The target is a helix-turn-helix domain-containing protein from Actinomycetes.

Target sequence: MTITSESTEPRRRLVLTVEEAADLLGVGRTTMYGLIQNGAVESVRIGRLRRVPADALTAFVTGLRNAEVA

Starting antibody Fv, numbered sequentially along each chain: VH: QVQLQQSGPELVRPGVSVKISCKGSGYTSTKDAMHWVKQSHAESLEWIGVINLNKGKSNYNQKFKDKATMTVDISSSTAYLELARLTSEDSAIYYCARFNKILQPFQYWGQGTLVTVSS VL: DIVMTQTPKFLLVSAGDKVTITCKASQSIYNLLTWYQQKPGQSPKLLIYYAKRRHTGVPDRFTGSGYGTDFTFTISTVQAEDLAVYFCQQHKKKWRTFGGGTKVEIK

Here is the predicted structure of the unmutated complex.
């Protein structure tokens, strides 16, 4: 079976729920709220809803990698 | 509480080496790293490098690779910065610094060690 | 390398004035920017992390903002004890780089 060059990749989301962000990082909900509360993971509000911009996870992971000494 | 205490000021002649110490308390737990920063004057901060306090592996700013050697004595939790073949351009205050492992800004700074290379 | 361009280099202000300092990064650093205060004769002290989060014990008059390349640090009502040099620092890259500093003097 030949898969064409047309992508089946998931659509890019600009923002995530806190639970989706936690799942993508592989952490529990309590841990994710702690990271949001201390500012390590950026969040925004849309009305009353708290959302995590997709690139906030990239920034967080980038920072973690740069904290490691080879 | 994390505290970083550095060795005292050094007044030396050109061409010699100095070795600066930085001893911490409250960071003897796992996977800590120590950063070194040079301040040549009030408005000039330069990152020298980082050393792993548990394993002694290090990463250097390329600018300092031939000038500075970072080491650690794991048993005493003391980090060292050795500066070789000193010139007047090496006169500066040298800081050790450490970050909170999750937040990564330099939260803890030593008091600084003044190195003066006399002409 | 990520160049941090900090302006202004010097400010002479009166107590009660608003102080505004900017840092511009040569590439996006997301929110991975820190502000330090260095009072005369002292080591740098952490004020603001992740561009806008105040460190524990930092008074409300100190604020930060920005994302990407353009960042602003503000002292809303400067006090005599705020005489210091202020630095920004990026930590997107392992090779940390600092802004050139802003000396704030109070007349």
């Amino acid at each position: 079976m030949t898969i064409t060059s047309e992508s089946t990749e998931p659509r890019r989301r600009l923002v995530l729920t806190v639970e989706e962000a936690a799942d993508l990082l592989g952490v529990g909900r309590t841990t994710m709220y702690g990271l949001i509360q201390n500012g390590a993971v950026e969040s925004v509000r849309i009305g009353r809803l708290r959302r995590v911009p997709a690139d906030a996870l990239t920034a967080f992971v980038t920072g973690l990698r740069n904290a490691e000494v080879a | 509480q994390v505290q970083l205490q550095q060795s005292g000021p050094e007044l030396v002649r050109p061409g010699v080496s100095v070795k600066i110490s930085c001893k911490g308390s409250g960071y003897t737990s796992t996977k800590d790293a120590m950063h070194w920063v040079k301040q040549s004057h009030a408005e000039s901060l330069e990152w020298i490098g980082v050393i792993n306090l548990n394993k002694g592996k290090s990463n250097y700013n390329q600018k300092f690779k031939d000038k500075a050697t970072m080491t650690v004595d794991i048993s005493s939790s003391t980090a060292y910065l050795e500066l070789a073949r000193l010139t007047s351009e090496d006169s500066a205050i040298y800081y050790c610094a450490r970050f909170n492992k999750i937040l990564q800004p330099f939260q803890y700074w030593g008091q600084g060690t003044l190195v003066t290379v006399s002409s | 390398d990520i160049v941090m361009t900090q302006t202004p280099k010097f400010l002479l202000v009166s107590a009660g004035d608003k102080v505004t300092i900017t840092c511009k990064a040569s590439q996006s650093i997301y929110n991975l920017l820190t502000w330090y205060q260095q009072k005369p004769g002292q080591s740098p002290k952490l004020l603001i992390y992740y561009a806008k989060r105040r460190h524990t014990g930092v008074p409300d008059r100190f604020t930060g903002s920005g994302y990407g390349t353009d960042f602003t640090f503000t002292i809303s009502t400067v006090q005599a004890e705020d005489l210091a040099v202020y630095f920004c620092q990026q930590h997107k890259k392992k090779w940390r780089t600092f802004g050139g500093g802003t000396k704030v003097e109070i007349k």

None of these binders has been made or tested, and all structures and binding effects are computed predictions.

## Round 1: Heavy-chain 59, light-chain 31

Heavy-chain Asn59Trp with light-chain Asn31Lys is expected to hurt binding. In the parent, Asn59 only grazes target Val69 and Ala70, while Asn31 brushes target Gly39, Glu42 and Ala59. Both replacements are larger and might crowd these spots, but the mutant cannot be placed reliably enough to tell. The parent stays.

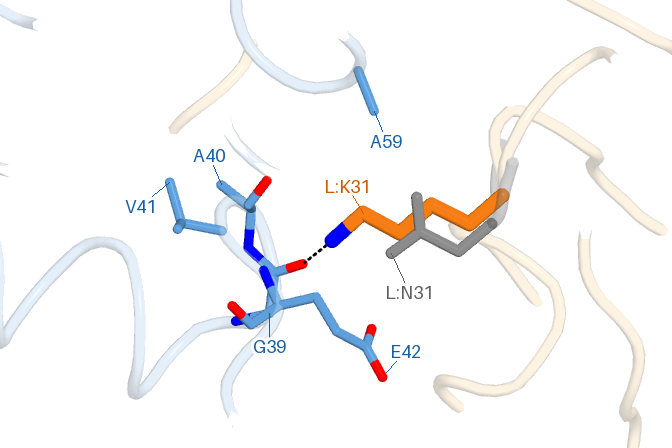
Light-chain Asn31Lys near target Gly39, Glu42 and Ala59, with the old side chain gray, the new one orange and the target blue. In every panel, a dashed line is a polar contact in that particular model; some don't hold up in repeat predictions, and the text doesn't count them.

## Round 2: Light-chain 31 and 50

Light-chain Asn31Ser and Tyr50Leu are together expected to hurt, and neither is kept. The parent's Tyr50 lies against target Gly39 and Ala40, small residues that let a flat ring approach the backbone. Branched leucine may fit less well, though the mutant's position is too uncertain to blame either change.

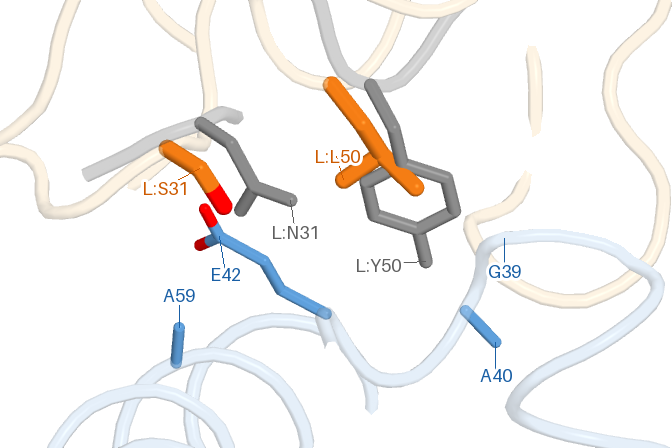
Light-chain Tyr50Leu and Asn31Ser beside target Gly39, Ala40, Glu42 and Ala59.

## Round 3: Heavy-chain 58 and 99

Heavy-chain Ser58Met plus Phe99Met is expected to make little difference. Met99 covers target Ala67 as phenylalanine did, suggesting that either nonpolar side chain serves. Met58 just reaches target Val69 and Ala70, and heavy-chain Asn59 gains a hydrogen bond to the Ala70 backbone. The parent is retained.

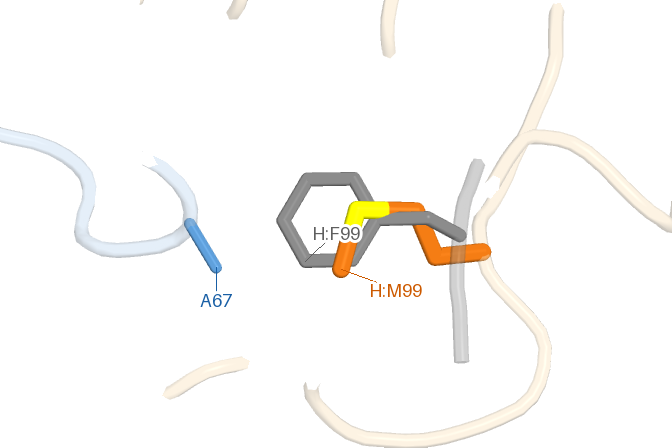
Heavy-chain Phe99Met next to target Ala67.

## Round 4: Light-chain 31

On its own, light-chain Asn31His is expected to help. Where asparagine made only glancing contact, histidine hydrogen-bonds to the backbone of target Gly39 and Ala40 and rests against Glu42. Its rigid, polar ring seems well matched to this exposed loop, even though light-chain Tyr49 loses its bond to target Asn38. This becomes the parent.

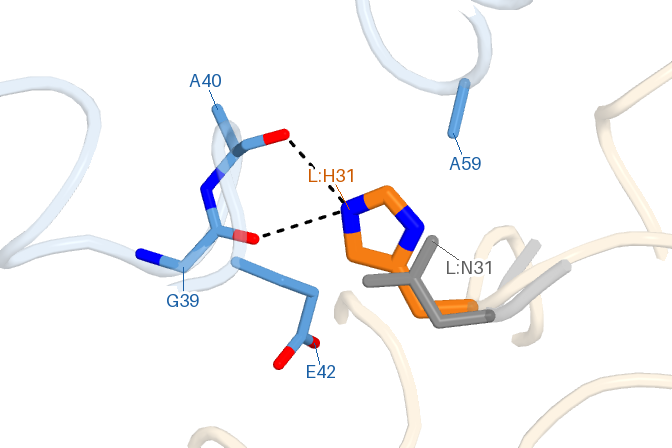
Light-chain Asn31His with target Gly39, Ala40 and Glu42.

## Round 5: Light-chain 50 and 53

Combining light-chain Tyr50Glu and Arg53Ile is expected to hurt badly, so the parent stands. The pair removes the ring over target Gly39 and Ala40, along with an arginine that bonds to the target's Ile36 backbone and leans on Asn38 and Gly39. Glutamate could be repelled by backbone carbonyls, and isoleucine's side chain cannot bond to them, but no dependable model of the complex emerges.

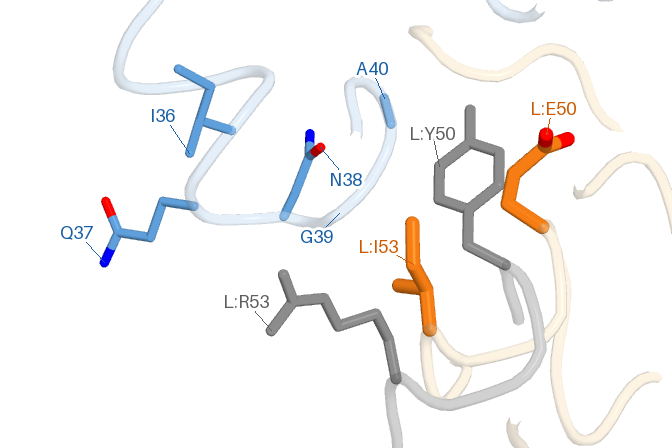
Light-chain Arg53Ile and Tyr50Glu by target Ile36, Asn38, Gly39 and Ala40.

## Round 6: Heavy-chain 59

Heavy-chain Asn59Ser is expected to leave binding about the same. The shorter serine gives up a faint touch on target Val69, which apparently contributes little in this parent. Asn59 stays.

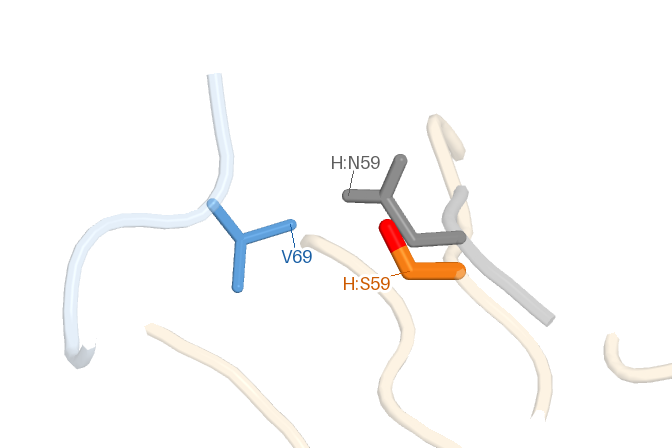
Heavy-chain Asn59Ser near target Val69.

## Round 7: Light-chain 53 and 93

Light-chain Arg53Thr with Lys93Thr is expected to help, and both carry forward. Thr53 trades arginine's bond to target Ile36 for one to the Asn38 backbone, and still nestles against Asn38. A short side chain may hold this helix end with less flexibility to lose. Position 93 skims target Asn66 before and after, but its share of the gain is unknown.

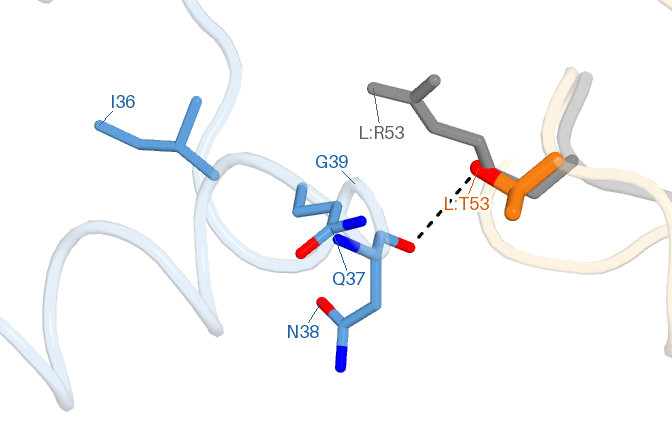
Light-chain Arg53Thr beside target Ile36, Asn38 and Gly39.

## Round 8: Heavy-chain 103, light-chain 96

Heavy-chain Leu103Tyr and light-chain Arg96Pro are expected to hurt as a pair. Tyr103 settles against target Leu35, where leucine only grazed Asn38. Pro96, however, loses arginine's light contact with target Asn66 and Ala67, and its constrained backbone may distort CDR-L3. Both are dropped.

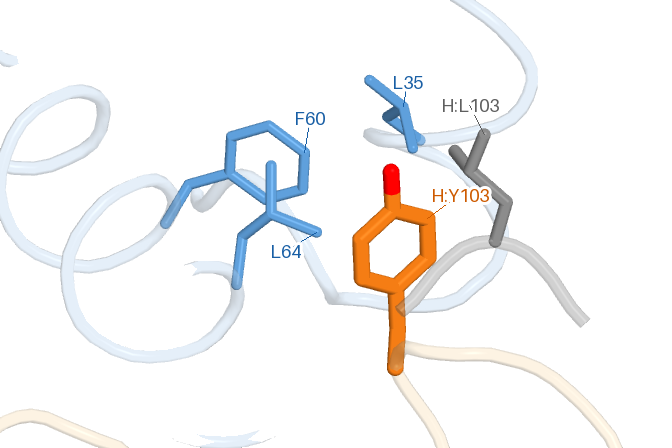
Heavy-chain Leu103Tyr near target Leu35, Phe60 and Leu64, with the old binder laid onto the new pose.

## Round 9: Four positions across both chains

Heavy-chain Lys31Asp and Leu103Ile, with light-chain His31Asn and Arg96Tyr, are expected to hurt considerably. The heavy-chain substitutions hardly alter their own contacts, and Tyr96 gains a bond to the target's Asn66 backbone. But Asn31 surrenders histidine's bonds to target Gly39 and Ala40, and light-chain Thr53 loses its bond to target Asn38. Undoing round 4 plausibly explains part of the decline. The parent remains.

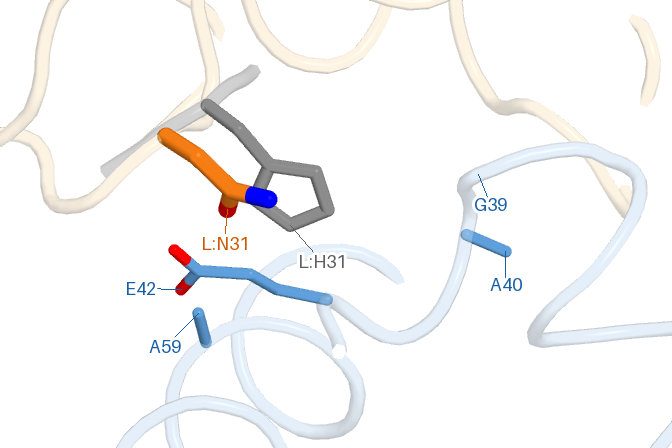
Light-chain His31Asn facing target Gly39, Ala40, Glu42 and Ala59.

## Round 10: Heavy-chain 103, light-chain 94

Heavy-chain Leu103Arg plus light-chain Lys94Arg is expected to hurt and is set aside. Arg103 loses leucine's marginal contact with target Asn38, while Arg94 lies against target Asn66 as lysine did. Heavy-chain Lys57 even gains a bond to the target's Ala70 backbone, so the contacts do not explain the result.

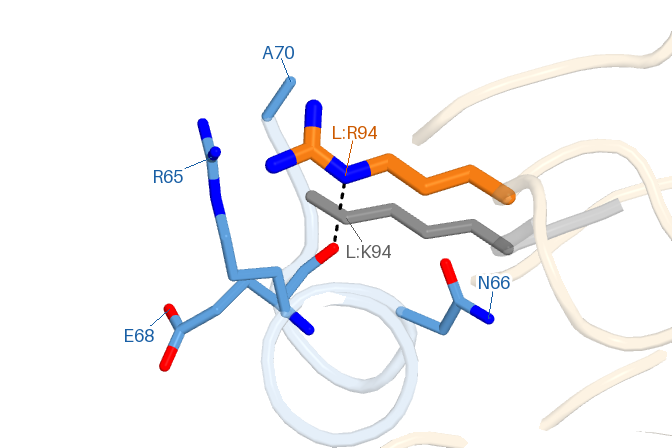
Light-chain Lys94Arg near target Arg65, Asn66, Glu68 and Ala70.

## Round 11: Heavy-chain 59, light-chain 50

Together, heavy-chain Asn59Gly and light-chain Tyr50Arg are expected to hurt. Position 59 still brushes target Val69. Arg50 keeps tyrosine's contact with target Gly39 and Ala40 and adds bonds to the Asn38 and Gly39 backbone. Its light-chain neighbors fare less well: His31 loses its bond to target Gly39, and Thr53 its packing on target Asn38. Arginine may be competing with them. The parent is unchanged.

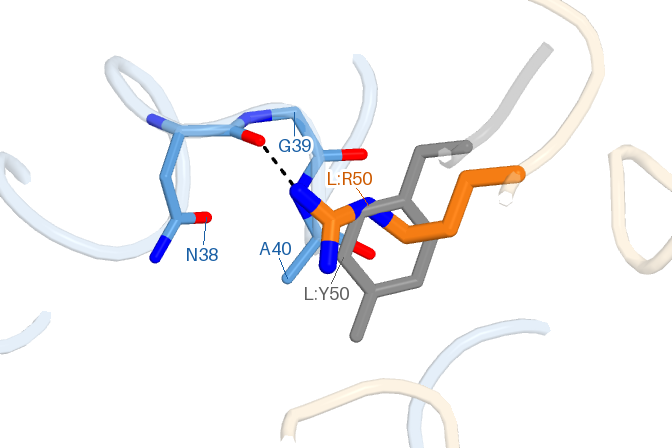
Light-chain Tyr50Arg over target Asn38, Gly39 and Ala40.

## Round 12: Heavy-chain 31 and 52

Heavy-chain Lys31Asn with Asn52Asp is expected to help, giving a new parent. Asn31 comes just within reach of target Ala67, and Asp52 sits against target Val69 as asparagine did. The clearer change is indirect: light-chain Lys94 now bonds to the backbone of target Glu68 and Ala70. The pair may help the target's tail settle against that lysine.

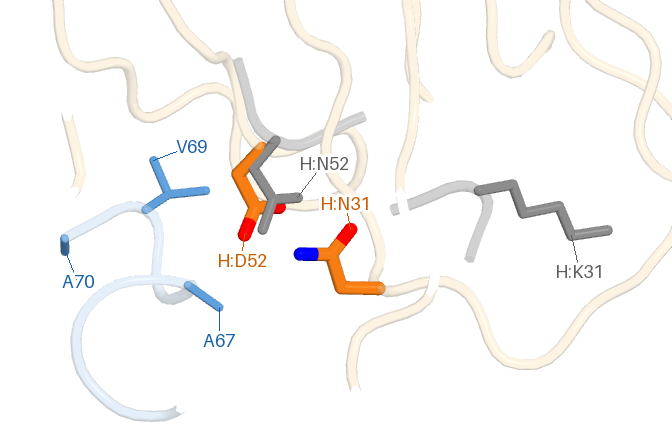
Heavy-chain Asn52Asp and Lys31Asn beside target Ala67, Val69 and Ala70.

## Round 13: Four heavy-chain positions

Heavy-chain Asp32Asn, Lys57Asp, Ser58Thr and Ile102Glu are collectively expected to help, and all are kept. Position 32 stays off the target, and 57 and 58 still skim its tail. Glu102, replacing a loosely engaged isoleucine, lies against target Phe60 and Leu64 and bonds to Asn38 through its own backbone. Heavy-chain Asn59 gains a bond to the target's Val69 backbone, while heavy-chain Lys101 loses a salt bridge to target Glu68. The gains may outweigh that loss, though no single mutation can be credited.

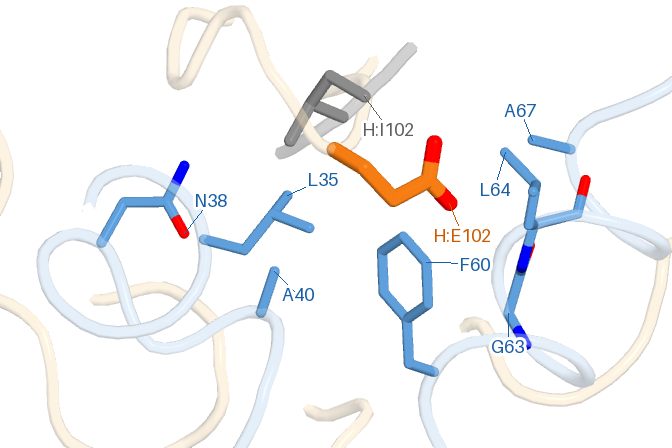
Heavy-chain Ile102Glu among target Asn38, Phe60 and Leu64.

## Round 14: Two positions on each chain

Heavy-chain Val50Asp and Pro105Leu, with light-chain Tyr30Phe and Lys94Leu, are expected to hurt severely. The mutant has no trustworthy placement, so any explanation is tentative. Leucine cannot replace Lys94's side-chain bonding to the backbone of target Arg65, Glu68 and Ala70, and Asp50 puts a charge where valine met nonpolar target Val69. Tyr30, which covers target Ala59 and Thr62, loses its hydroxyl, while Pro105 had no stable contact. All four are discarded.

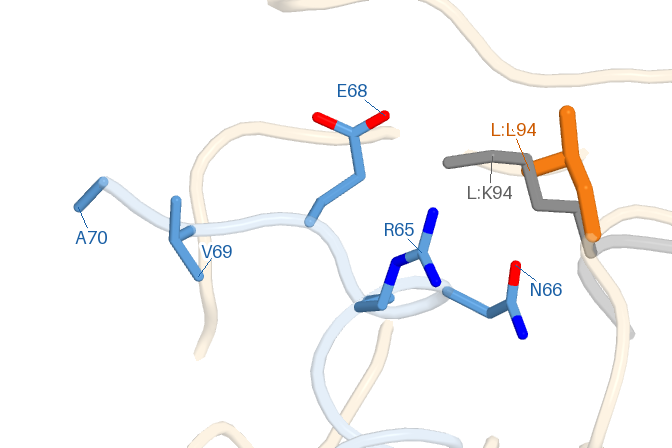
Light-chain Lys94Leu by target Arg65, Asn66, Glu68 and Ala70.

## Round 15: Heavy-chain 106, light-chain 95

Heavy-chain Phe106Leu plus light-chain Trp95Gln is expected to help and becomes the parent. Neither position holds the target before or after, and heavy-chain Glu102 actually loses its contacts with target Asn38, Phe60 and Leu64. The contacts leave this gain unexplained, although removing the aromatic rings might alter how the CDR3 loops sit.

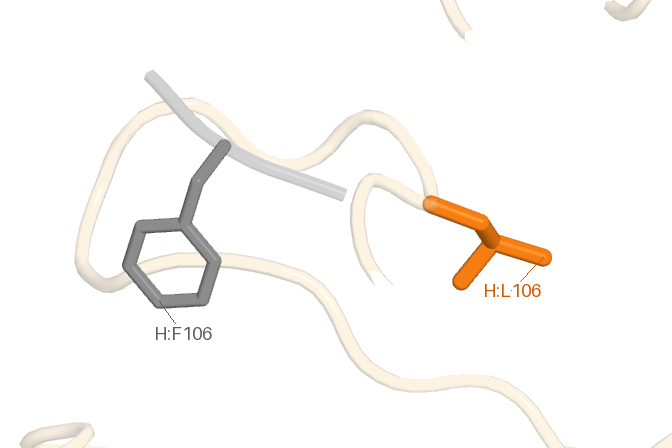
Heavy-chain Phe106Leu with the old binder laid onto the new pose and no target residue close enough to draw.

## Round 16: Light-chain 32 and 53

Light-chain Leu32Thr and Thr53Ser are expected to hurt substantially, and the parent is kept. Thr32 no longer reaches target Gly63, where the absence of a side chain leaves room for leucine. Ser53 preserves the bond to target Asn38 but, lacking threonine's methyl group, loses the packing. Light-chain Tyr30 also slips off target Thr62, suggesting a generally looser fit.

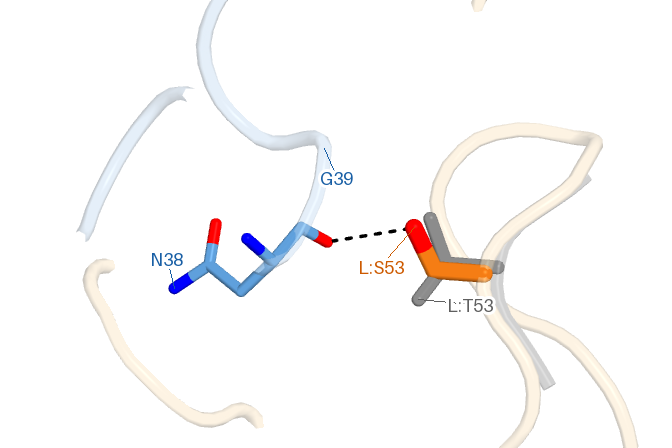
Light-chain Thr53Ser beside target Asn38 and Gly39.

## Round 17: Four light-chain positions

Light-chain Tyr50Arg, Lys92Tyr, Thr93Ser and Arg96Gly are expected to hurt a great deal. Arg50 again bonds to the backbone of target Asn38 and Gly39, and light-chain His31 now loses its bonds to both Gly39 and Ala40, consistent with competition. Gly96 forfeits arginine's bond to target Asn66. Tyr92 keeps its backbone bond to Asn66 and adds contact with target Thr62, while Ser93 changes little. None carries forward.

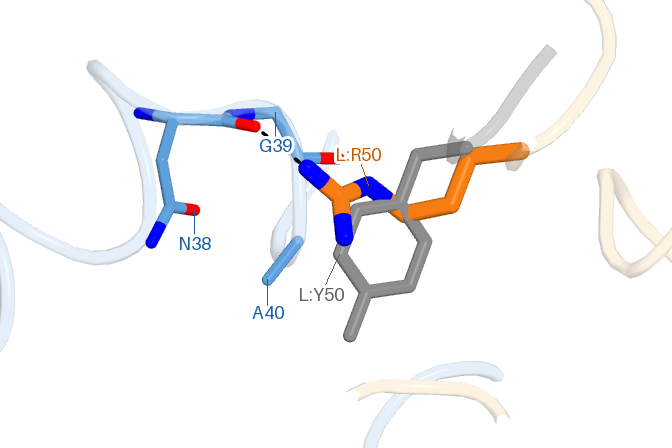
Light-chain Tyr50Arg next to target Asn38, Gly39 and Ala40.

## Round 18: Three heavy-chain positions and light-chain 91

Heavy-chain Ala33Leu, Leu53Met and Gln107Glu, with light-chain His91Asn, are expected to hurt. Leu33 presses on target Ala67 and Val69, where alanine only grazed Val69, but heavy-chain Asp52 loses its hold on that valine, perhaps crowded out. Asn91 gains a bond to target Asn66 through its own backbone, and positions 53 and 107 remain off the target. The parent stays.

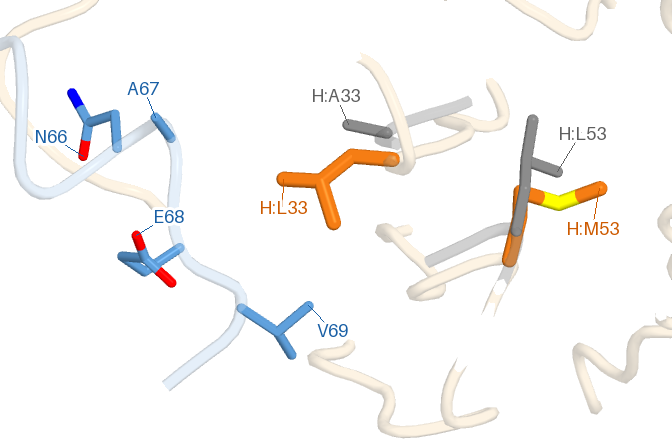
Heavy-chain Ala33Leu and Leu53Met near target Ala67 and Val69.

## What the predictions favor

The best design comes from round 15 and is predicted to bind far better than the start, with a confidently modelled interface. It carries heavy-chain Lys31Asn, Asp32Asn, Asn52Asp, Lys57Asp, Ser58Thr, Ile102Glu and Phe106Leu, and light-chain Asn31His, Arg53Thr, Lys93Thr and Trp95Gln.

Final sequence: VH: QVQLQQSGPELVRPGVSVKISCKGSGYTSTNNAMHWVKQSHAESLEWIGVIDLNKGDTNYNQKFKDKATMTVDISSSTAYLELARLTSEDSAIYYCARFNKELQPLQYWGQGTLVTVSS VL: DIVMTQTPKFLLVSAGDKVTITCKASQSIYHLLTWYQQKPGQSPKLLIYYAKTRHTGVPDRFTGSGYGTDFTFTISTVQAEDLAVYFCQQHKTKQRTFGGGTKVEIK

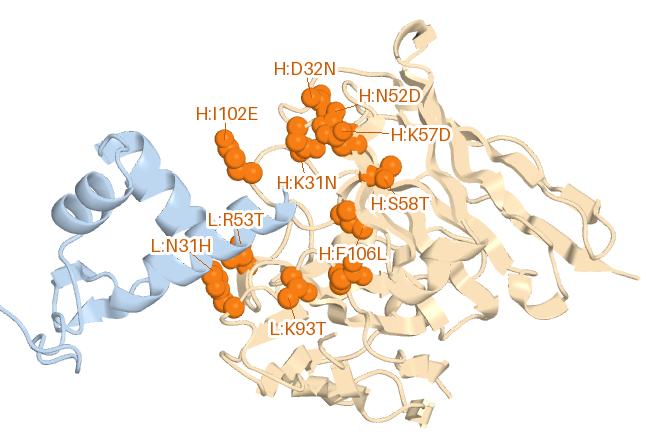
The whole final complex, with the target pale blue, the binder pale orange and side chains that differ from the start as orange spheres.

Around target Asn38 to Ala40, the predictions favor light-chain residues that pack closely and satisfy exposed backbone: histidine at 31, tyrosine at 50 and threonine at 53. His31 has the firmest support, since it was introduced alone. Along the target helix, light-chain Tyr30 and Leu32 supply ring and nonpolar bulk over Ala59, Thr62 and Gly63.

The target's C-terminal stretch favors hydrogen-bond donors for its backbone, supplied by light-chain Lys94 and Arg96. Its small nonpolar side chains suit nonpolar partners: heavy-chain Val50 at Val69, and phenylalanine or methionine at heavy-chain 99 over Ala67.

The predictions argue against shrinking light-chain 32 and 53 together, and against replacing light-chain Tyr50, Lys94 or Arg96 or heavy-chain Leu103, although those were only changed alongside other mutations. Above all, they discourage adding a contact at the expense of a neighbor's existing hold on the target.